Scientist: The target is a Rap1a immunity protein domain-containing protein from Rhodobacterales: MPRVNLALFMALIWPHTSFGAESPDFPVVHGRRPVVAEPFLRTGDAVALCLRRERQSQDYCNGLVRGYADYVVIRKKACIPATVTPQELVAVFAGPHVVVSTGYIDDLPAFETAVEMFISHFPCD

The starting nanobody, numbered sequentially along its chain, is: QLQLVESGGGLVQAGGSMRLSCAASRNISVIVSGWHRQAPGKQRELVAKIFNDRIKYADSVKGRFTISRDNTKNTVYLQMNSLKVEDTAVYYCAAITFAVFQLYWGQGTQVTVSS

The predicted pose of the binder on its target:
């Protein structure tokens, strides 16, 4: 007795052909070199995301901070021990002491401030 | 500990120039540093700040003031040109180190622009 006849009909009538839908081509996009534009995530905005309690914001923060940490490790700019947890990396980048440093760093690129924070907290011998 | 020492203040005629120096006890090439000023009866305001190759000026000083850094001397400079009477203030050097996230201030240097 074929138990899958109804399931086969459901599978056969789907309107999509997954092969063409899963990866549309992105064209090459030419950007201008910025003269005064600052198309970067600002430190203040990044820190604010890391401080939100929503799961989506914390997942974004964890990914962001991980990317910054990988950069400094791979480029041999900092020596982050393998035992350092994701929460500890976030605490370095967005701890309460960073928030109270006023507006001196909020408008700076989040990437560059994170690099300097990780170099300062995880120096190589 | 980071220690900041300002120098170069004094009396100058309007239209004149003056250069302030801020010597730091450590290499400041990796920290945010800058200049603030406080005129009598006013709140302290940012004049200029520098981080790596990024510089920001207050609108009131753009085109007249230039901030620069000499990492070999651990010194930050403020070149002030075309000085106006309204530039009269105490100028403070400020810096943040990322290791301790402490805002450090110098003692201030008086700049007086006479008409």
């Amino acid at each position: 007795m074929p138990r899958v006849n109804l399931a086969l009909f459901m599978a056969l009538i789907w309107p999509h052909t997954s092969f063409g839908a899963e990866s549309p081509d992105f064209p090459v996009v030419h950007g201008r070199r910025p003269v005064v534009a600052e198309p970067f995530l600002r430190t203040g905005d990044a820190v604010a995301l890391c401080l939100r309690r929503e799961r989506q914001s914390q997942d974004y923060c964890n990914g962001l901070v991980r990317g910054y940490a990988d950069y400094v490790v791979i480029r041999k700019k900092a020596c982050i021990p393998a035992t350092v947890t994701p929460q500890e990396l976030v605490a370095v980048f967005a701890g309460p002491h960073v928030v109270v440093s006023t507006g001196y760093i909020d408008d700076l690129p989040a990437f560059e401030t994170a690099v300097e924070m990780f170099i300062s907290h995880f120096p190589c011998d | 500990q980071l220690q900041l020492v300002e120098s170069g203040g004094g009396l100058v005629q309007a239209g004149g120039s003056m250069r302030l120096s801020c010597a730091a006890s450590r290499n400041i090439s990796v920290i945010v540093s800058g200049w603030h000023r406080q005129a009598p009866g006013k709140q302290r305001e940012l004049v200029a700040k520098i981080f790596n190759d990024r510089i920001k000026y207050a609108d009131s000083v753009k085109g007249r003031f230039t901030i620069s850094r000499d990492n070999t001397k651990n010194t930050v400079y403020l070149q002030m040109n075309s000085l106006k009477v309204e530039d009269t203030a105490v100028y403070y050097c400020a810096a943040i180190t990322f290791a301790v996230f402490q805002l450090y201030w110098g003692q201030g240097t008086q700049v007086t622009v006479s008409s």

Colleague: Every structure and binding verdict here is a prediction from a modelled interface, not a measurement.

Scientist: The first candidate has S33Y in the binder's CDR1 and F51T in CDR2. What do the old residues touch, and how does it fare?

Colleague: S33 only grazes the target's Y104, while F51 rests against its L108, E112, T113 and E116. The candidate ranks lower, so the starting design remains the parent. Y33 adds little, and T51 hardly reaches target L108 and E112. Binder N52 gains a hydrogen bond to target E116, but CDR3 loses some packing. Threonine probably cannot cover the surface the ring did, though either substitution could contribute.

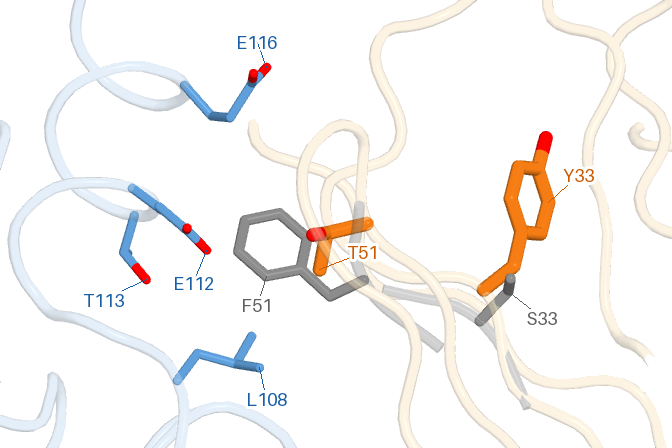
F51T and S33Y, with old side chains gray, new ones orange, and target L108, E112, T113 and E116 blue. The close-ups each come from a single predicted structure, whose polar contacts are dashed; the text follows the consensus of the predictions, so the two can differ.

Scientist: What about V30S in CDR1 with R54Y in CDR2?

Colleague: V30 brushes target E116, and R54 lies against target P109 and forms a salt bridge with E112. This pair is predicted to be helpful and is carried forward. S30 stays peripheral. Y54 gives up the salt bridge but spreads over the target's loop residues F40, D107, L108 and P109, hydrogen bonding to both the backbone and side chain of D107. Binder N52 now bonds to target E112. Tyrosine's ring and hydroxyl plausibly suit this partly oily, partly polar patch, but its effect is not isolated.

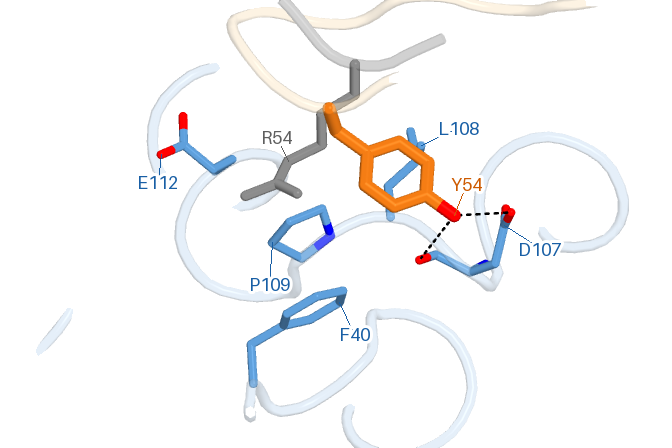
R54Y beside target F40, D107, L108, P109 and E112.

Scientist: And S33V alone, at the serine that skims target Y104?

Colleague: It comes out ahead in the prediction and becomes the parent. Valine is just as marginal a contact, and binder F98 loses its packing against target I105, so the contacts do not explain the gain. Valine might steady the binder's local fold.

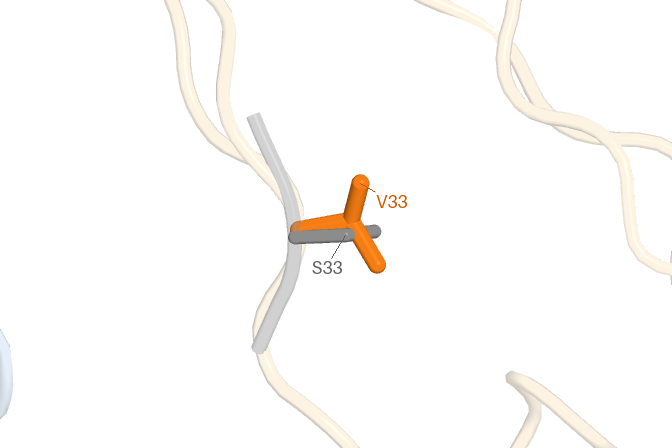
S33V, with no target residue near enough to draw.

Scientist: F51Y adds a hydroxyl to the ring lying on target L108, E112, T113 and E116. What follows?

Colleague: The calculation disfavors it, and F51 stays. Y51 hydrogen bonds to target E116 but leaves T113. Some packing is gained elsewhere, yet binder V32 parts from target L108, and binder N52 and Y54 lose their bonds to the side chains of target E112 and D107. The longer side chain may push its neighbours out of place.

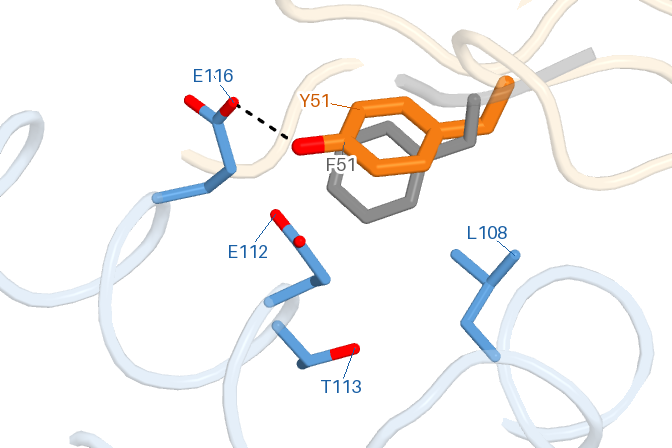
F51Y among target L108, E112, T113 and E116.

Scientist: In CDR3, what happens with F101N and L103Y?

Colleague: F101 covers the target's H97, V98, S101, I105 and M117, and its backbone bonds to S101. L103 leans on target Y104. By the model, this candidate is less likely to bind, and it is dropped. N101 keeps only H97. Y103 reaches target S101 as well as Y104, but the binder's framework residue H36 loses its hydrogen bond to Y104. The added contacts probably fail to repay the loss of a hydrophobic ring against the target's helices.

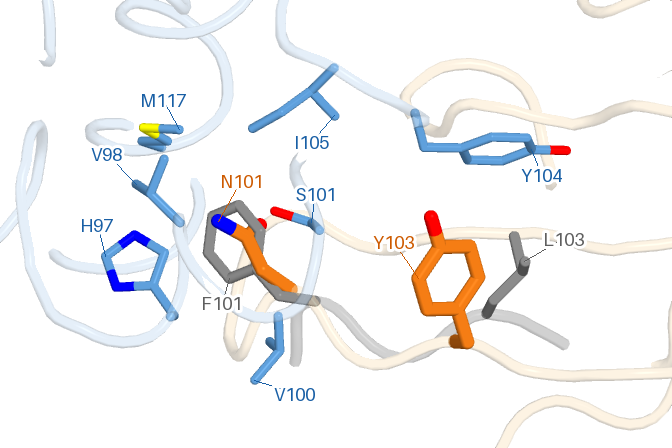
F101N and L103Y with target H97, V98, S101, Y104, I105 and M117.

Scientist: Staying in that loop, how do A99R and L103T do?

Colleague: A99 is just within reach of target S120, and L103 sits against target Y104. Together the substitutions are predicted to be harmful, so neither is kept. R99 gets no firmer hold on S120, and T103 makes no lasting contact. Binder H36 again loses its bond to Y104, and F101 slips off target I105. Both candidates that replace L103 lose that bond, suggesting that leucine helps seat the target's tyrosine, although each carries a second substitution.

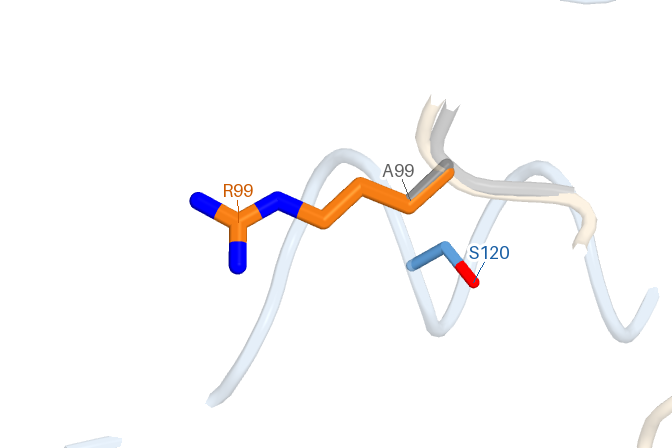
A99R next to target S120.

Scientist: What of I31D in CDR1 together with I96F in CDR3?

Colleague: I31 has no regular partner on the target, whereas I96 touches its Y104. The candidate ranks higher and is the new parent. D31 stays out of contact, while F96 spans target S101, Y104 and I105. Binder F98 regains I105, and F101 gives up its contacts with S101 and I105. The larger ring seems to fill the space along this helix better, though an indirect contribution from D31 cannot be excluded.

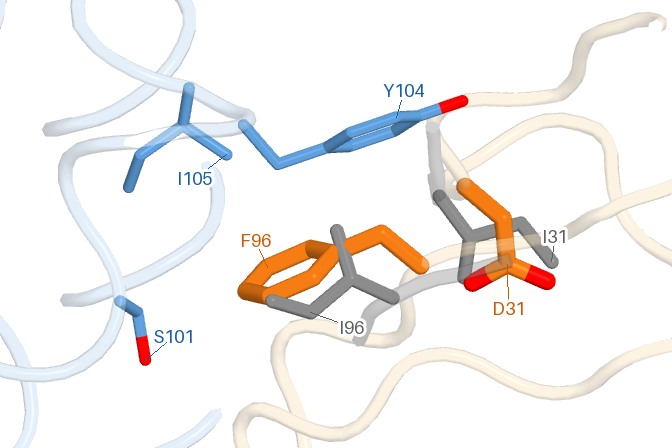
I96F and I31D with target S101, Y104 and I105.

Scientist: Binder V32 in CDR1 nestles against target Y104 and L108. What does V32P do?

Colleague: It is predicted to be harmless but no real help, so valine stays. Proline keeps L108 and lets go of Y104. Meanwhile, the backbone of binder G34 bonds to Y104, and binder K49 settles against both target residues. These gains may offset the loss.

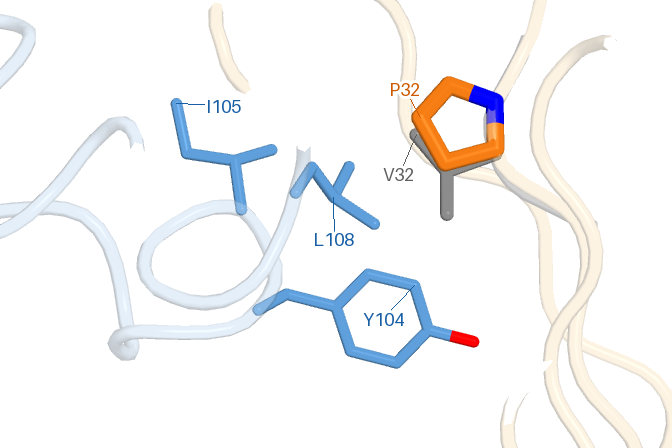
V32P near target Y104, I105 and L108.

Scientist: Suppose the same valine changes by V32W, along with N52K at the CDR2 asparagine that bonds to target E112?

Colleague: That candidate comes out far behind in the prediction and is set aside. The new contacts look attractive: K52 forms salt bridges with target E112 and E116, and W32 touches target L108 and bonds to the backbone of Y104. However, binder H36 and K49 both lose their hydrogen bonds to Y104. The bulky tryptophan may disrupt that arrangement, or lysine may pay too much for shedding water, and the pair cannot tell us which.

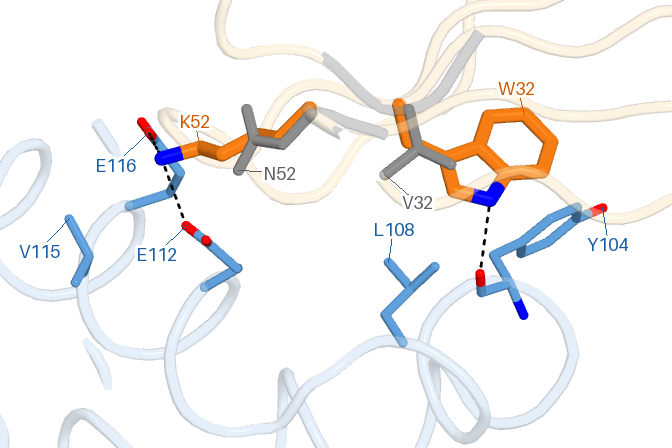
V32W and N52K with target Y104, L108, E112, V115 and E116.

Scientist: How about F98R and F101T, both in CDR3?

Colleague: In the parent, F98 lies across target I105, T113, E116 and M117, and F101 across target H97, V98 and M117. The pair is strongly disfavored by the calculation, so both rings stay. R98 makes a salt bridge with E116 but abandons its other partners. T101 bonds to the backbone of target H97 and touches V100 and S101, while binder Y54 loses its hydrogen bonds to target D107. Polar contacts appear to be a poor exchange for covering the hydrophobic surface around M117.

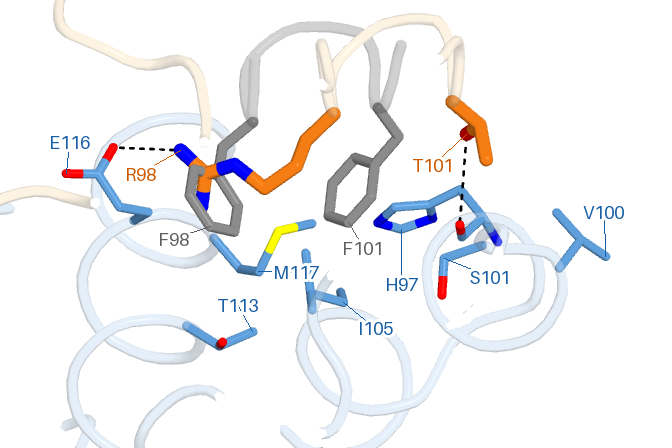
F98R and F101T with target H97, V100, S101, I105, T113, E116 and M117.

Scientist: F51H puts a different ring against target L108, E112, T113 and E116. Where does it rank?

Colleague: About level with the parent, which keeps F51. Histidine retains packing with L108, E112 and E116 and hydrogen bonds to E116. Tyrosine does the same and also loses T113, so those shared features cannot explain the difference between them. With histidine, the hydrogen bonds from binder N52 and Y54 survive, which suggests that a compact ring fits here without disturbing its neighbours.

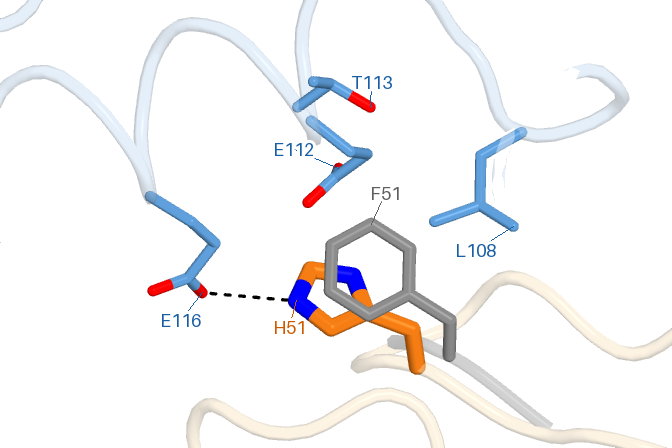
F51H beside target L108, E112, T113 and E116.

Scientist: And D53S, at a CDR2 residue with no persistent target contact?

Colleague: The prediction is essentially unchanged, and the parent stands. Serine does not engage the target either. Binder N52 gains packing against target E112 while F98 loses it against target I105. This side chain probably matters little to the interface.

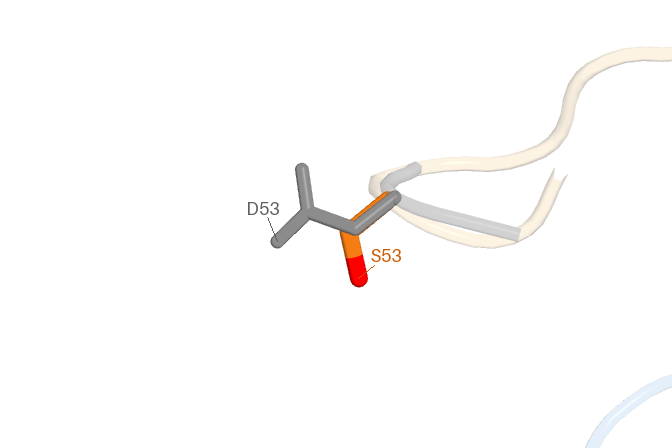
D53S, with no target residue close enough to be shown.

Scientist: Take F51S with F98S. The first ring meets target L108 and E112, the second I105 and M117, and they share T113 and E116. What is the result?

Colleague: The model makes it far less likely to bind, and it is not kept. No reliable bound arrangement emerges, so there are no new contacts to describe. Small polar side chains in place of both rings presumably strip out much of the interface's hydrophobic core.

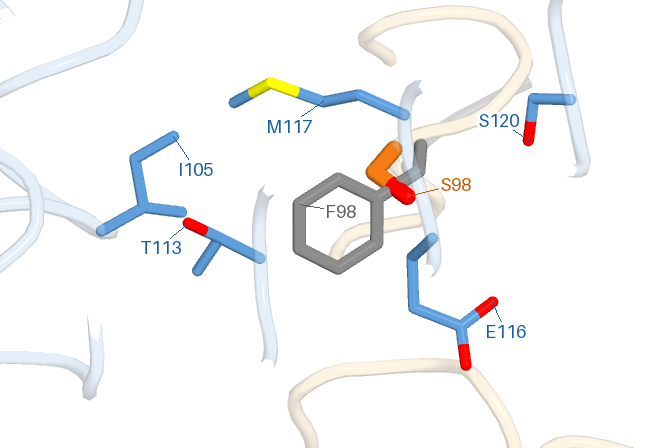
F98S, with the variant laid onto the parent's pose, near target I105, T113, E116, M117 and S120.

Scientist: What if F98S comes with F101W instead, at the ring that touches target H97, V98 and M117?

Colleague: It ranks far lower, leaving the parent in place. W101 makes broad contact with target P96, H97, V100, T102, I105 and M117, and bonds to the backbone of V100. But S98 only skims target E116, M117 and S120, and binder Y54 loses its bond to the side chain of target D107. A bigger ring at 101 apparently cannot make up for the gap at 98, and it may have costs of its own.

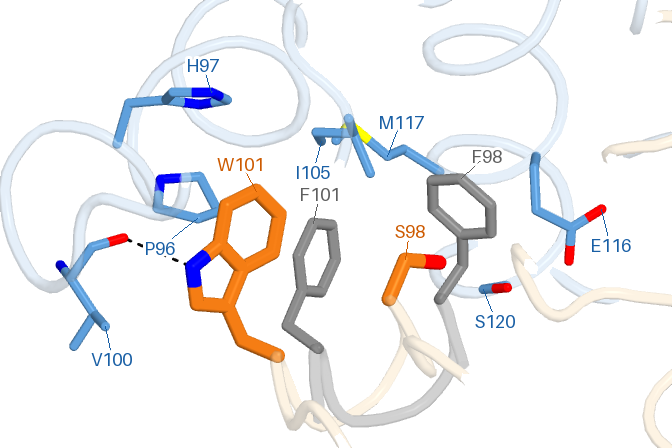
F101W and F98S with target P96, H97, V100, I105, E116, M117 and S120.

Scientist: How does N52H combine with F98R?

Colleague: N52 supplies a hydrogen bond to target E112, and F98 covers target I105, T113, E116 and M117. The combination is predicted to be very harmful and is discarded. H52 has no stable contact. R98 reaches I105 and pairs with the charge of E116, but leaves T113 and M117, and binder F51 also loses T113. As before, a salt bridge seems unable to replace the ring's packing, though the lost bond at 52 may share the blame.

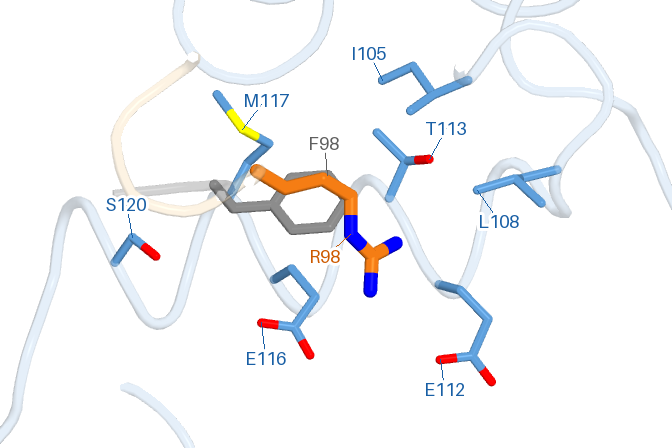
F98R among target I105, L108, E112, T113, E116, M117 and S120.

Scientist: And F98N with F101W, changing the two CDR3 rings that meet at target M117?

Colleague: This one falls far behind in the prediction, so the parent is unchanged. The model cannot place it on the target with confidence, which leaves its contacts unknown. The result echoes F98S with F101W and fits the idea that a small polar residue at 98 leaves a deficit that tryptophan does not repair.

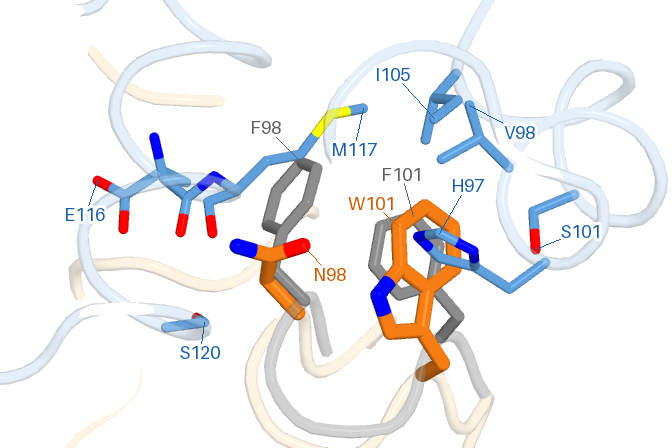
F101W and F98N, with the variant laid onto the parent's pose, near target H97, V98, S101, I105, E116, M117 and S120.

Scientist: What does F98L do by itself, facing target I105, T113, E116 and M117?

Colleague: It is disfavored by the calculation, and F98 remains. Leucine holds I105 and E116 but misses T113 and M117, and a new bond from binder S30 to E116 does not make up the difference. Because this substitution stands alone, it is the clearest sign that hydrophobicity is not enough at 98. The site probably needs the breadth of the ring too.

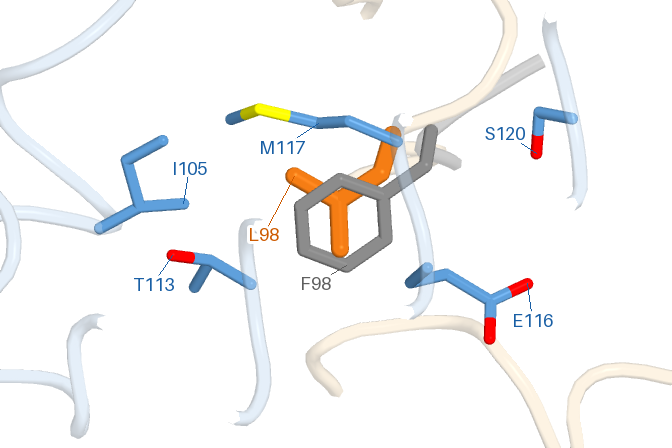
F98L with target I105, T113, E116, M117 and S120.

Scientist: Which design is best overall?

Colleague: The parent carrying V30S, I31D, S33V, R54Y and I96F, which ranks far above the start and has a confidently predicted interface: QLQLVESGGGLVQAGGSMRLSCAASRNISSDVVGWHRQAPGKQRELVAKIFNDYIKYADSVKGRFTISRDNTKNTVYLQMNSLKVEDTAVYYCAAFTFAVFQLYWGQGTQVTVSS

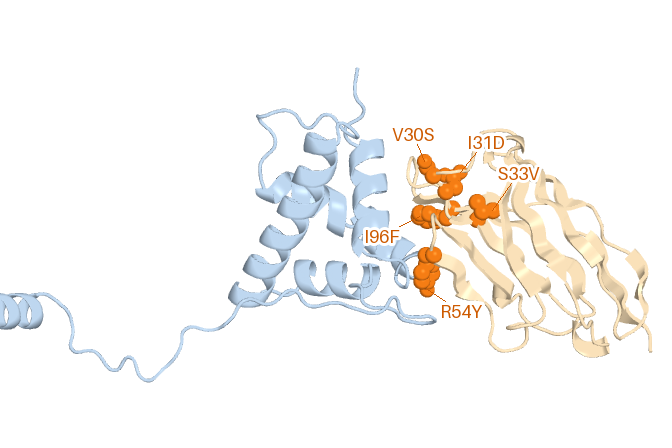
The final complex, with the target pale blue, the binder pale orange, and side chains that differ from the start as orange spheres.

Scientist: So what does this target want from a binder?

Colleague: The predictions favor aromatic rings across its helices: binder F96 against target S101, Y104 and I105, F98 over I105, T113, E116 and M117, and F101 on H97, V98 and M117. At binder position 51 they favor a compact ring, phenylalanine or histidine. At the target's loops, the preferred design places Y54, which joins binder K49 and K56 in holding target D107. It also surrounds target Y104 with binder V32, H36, K49 and L103, and keeps binder N52 bonded to target E112. Valine is preferred to serine at binder position 33, while proline at 32 and serine at 53 are tolerated.

The predictions argue against replacing F98 or lengthening F51 to tyrosine. Less certainly, since these substitutions come in pairs, they also disfavor small polar residues at 51 or 101, replacing L103, and combining tryptophan at 32 with lysine at 52. A new salt bridge or hydrogen bond is not expected to help when it costs ring packing or the existing bonds to target Y104 and D107.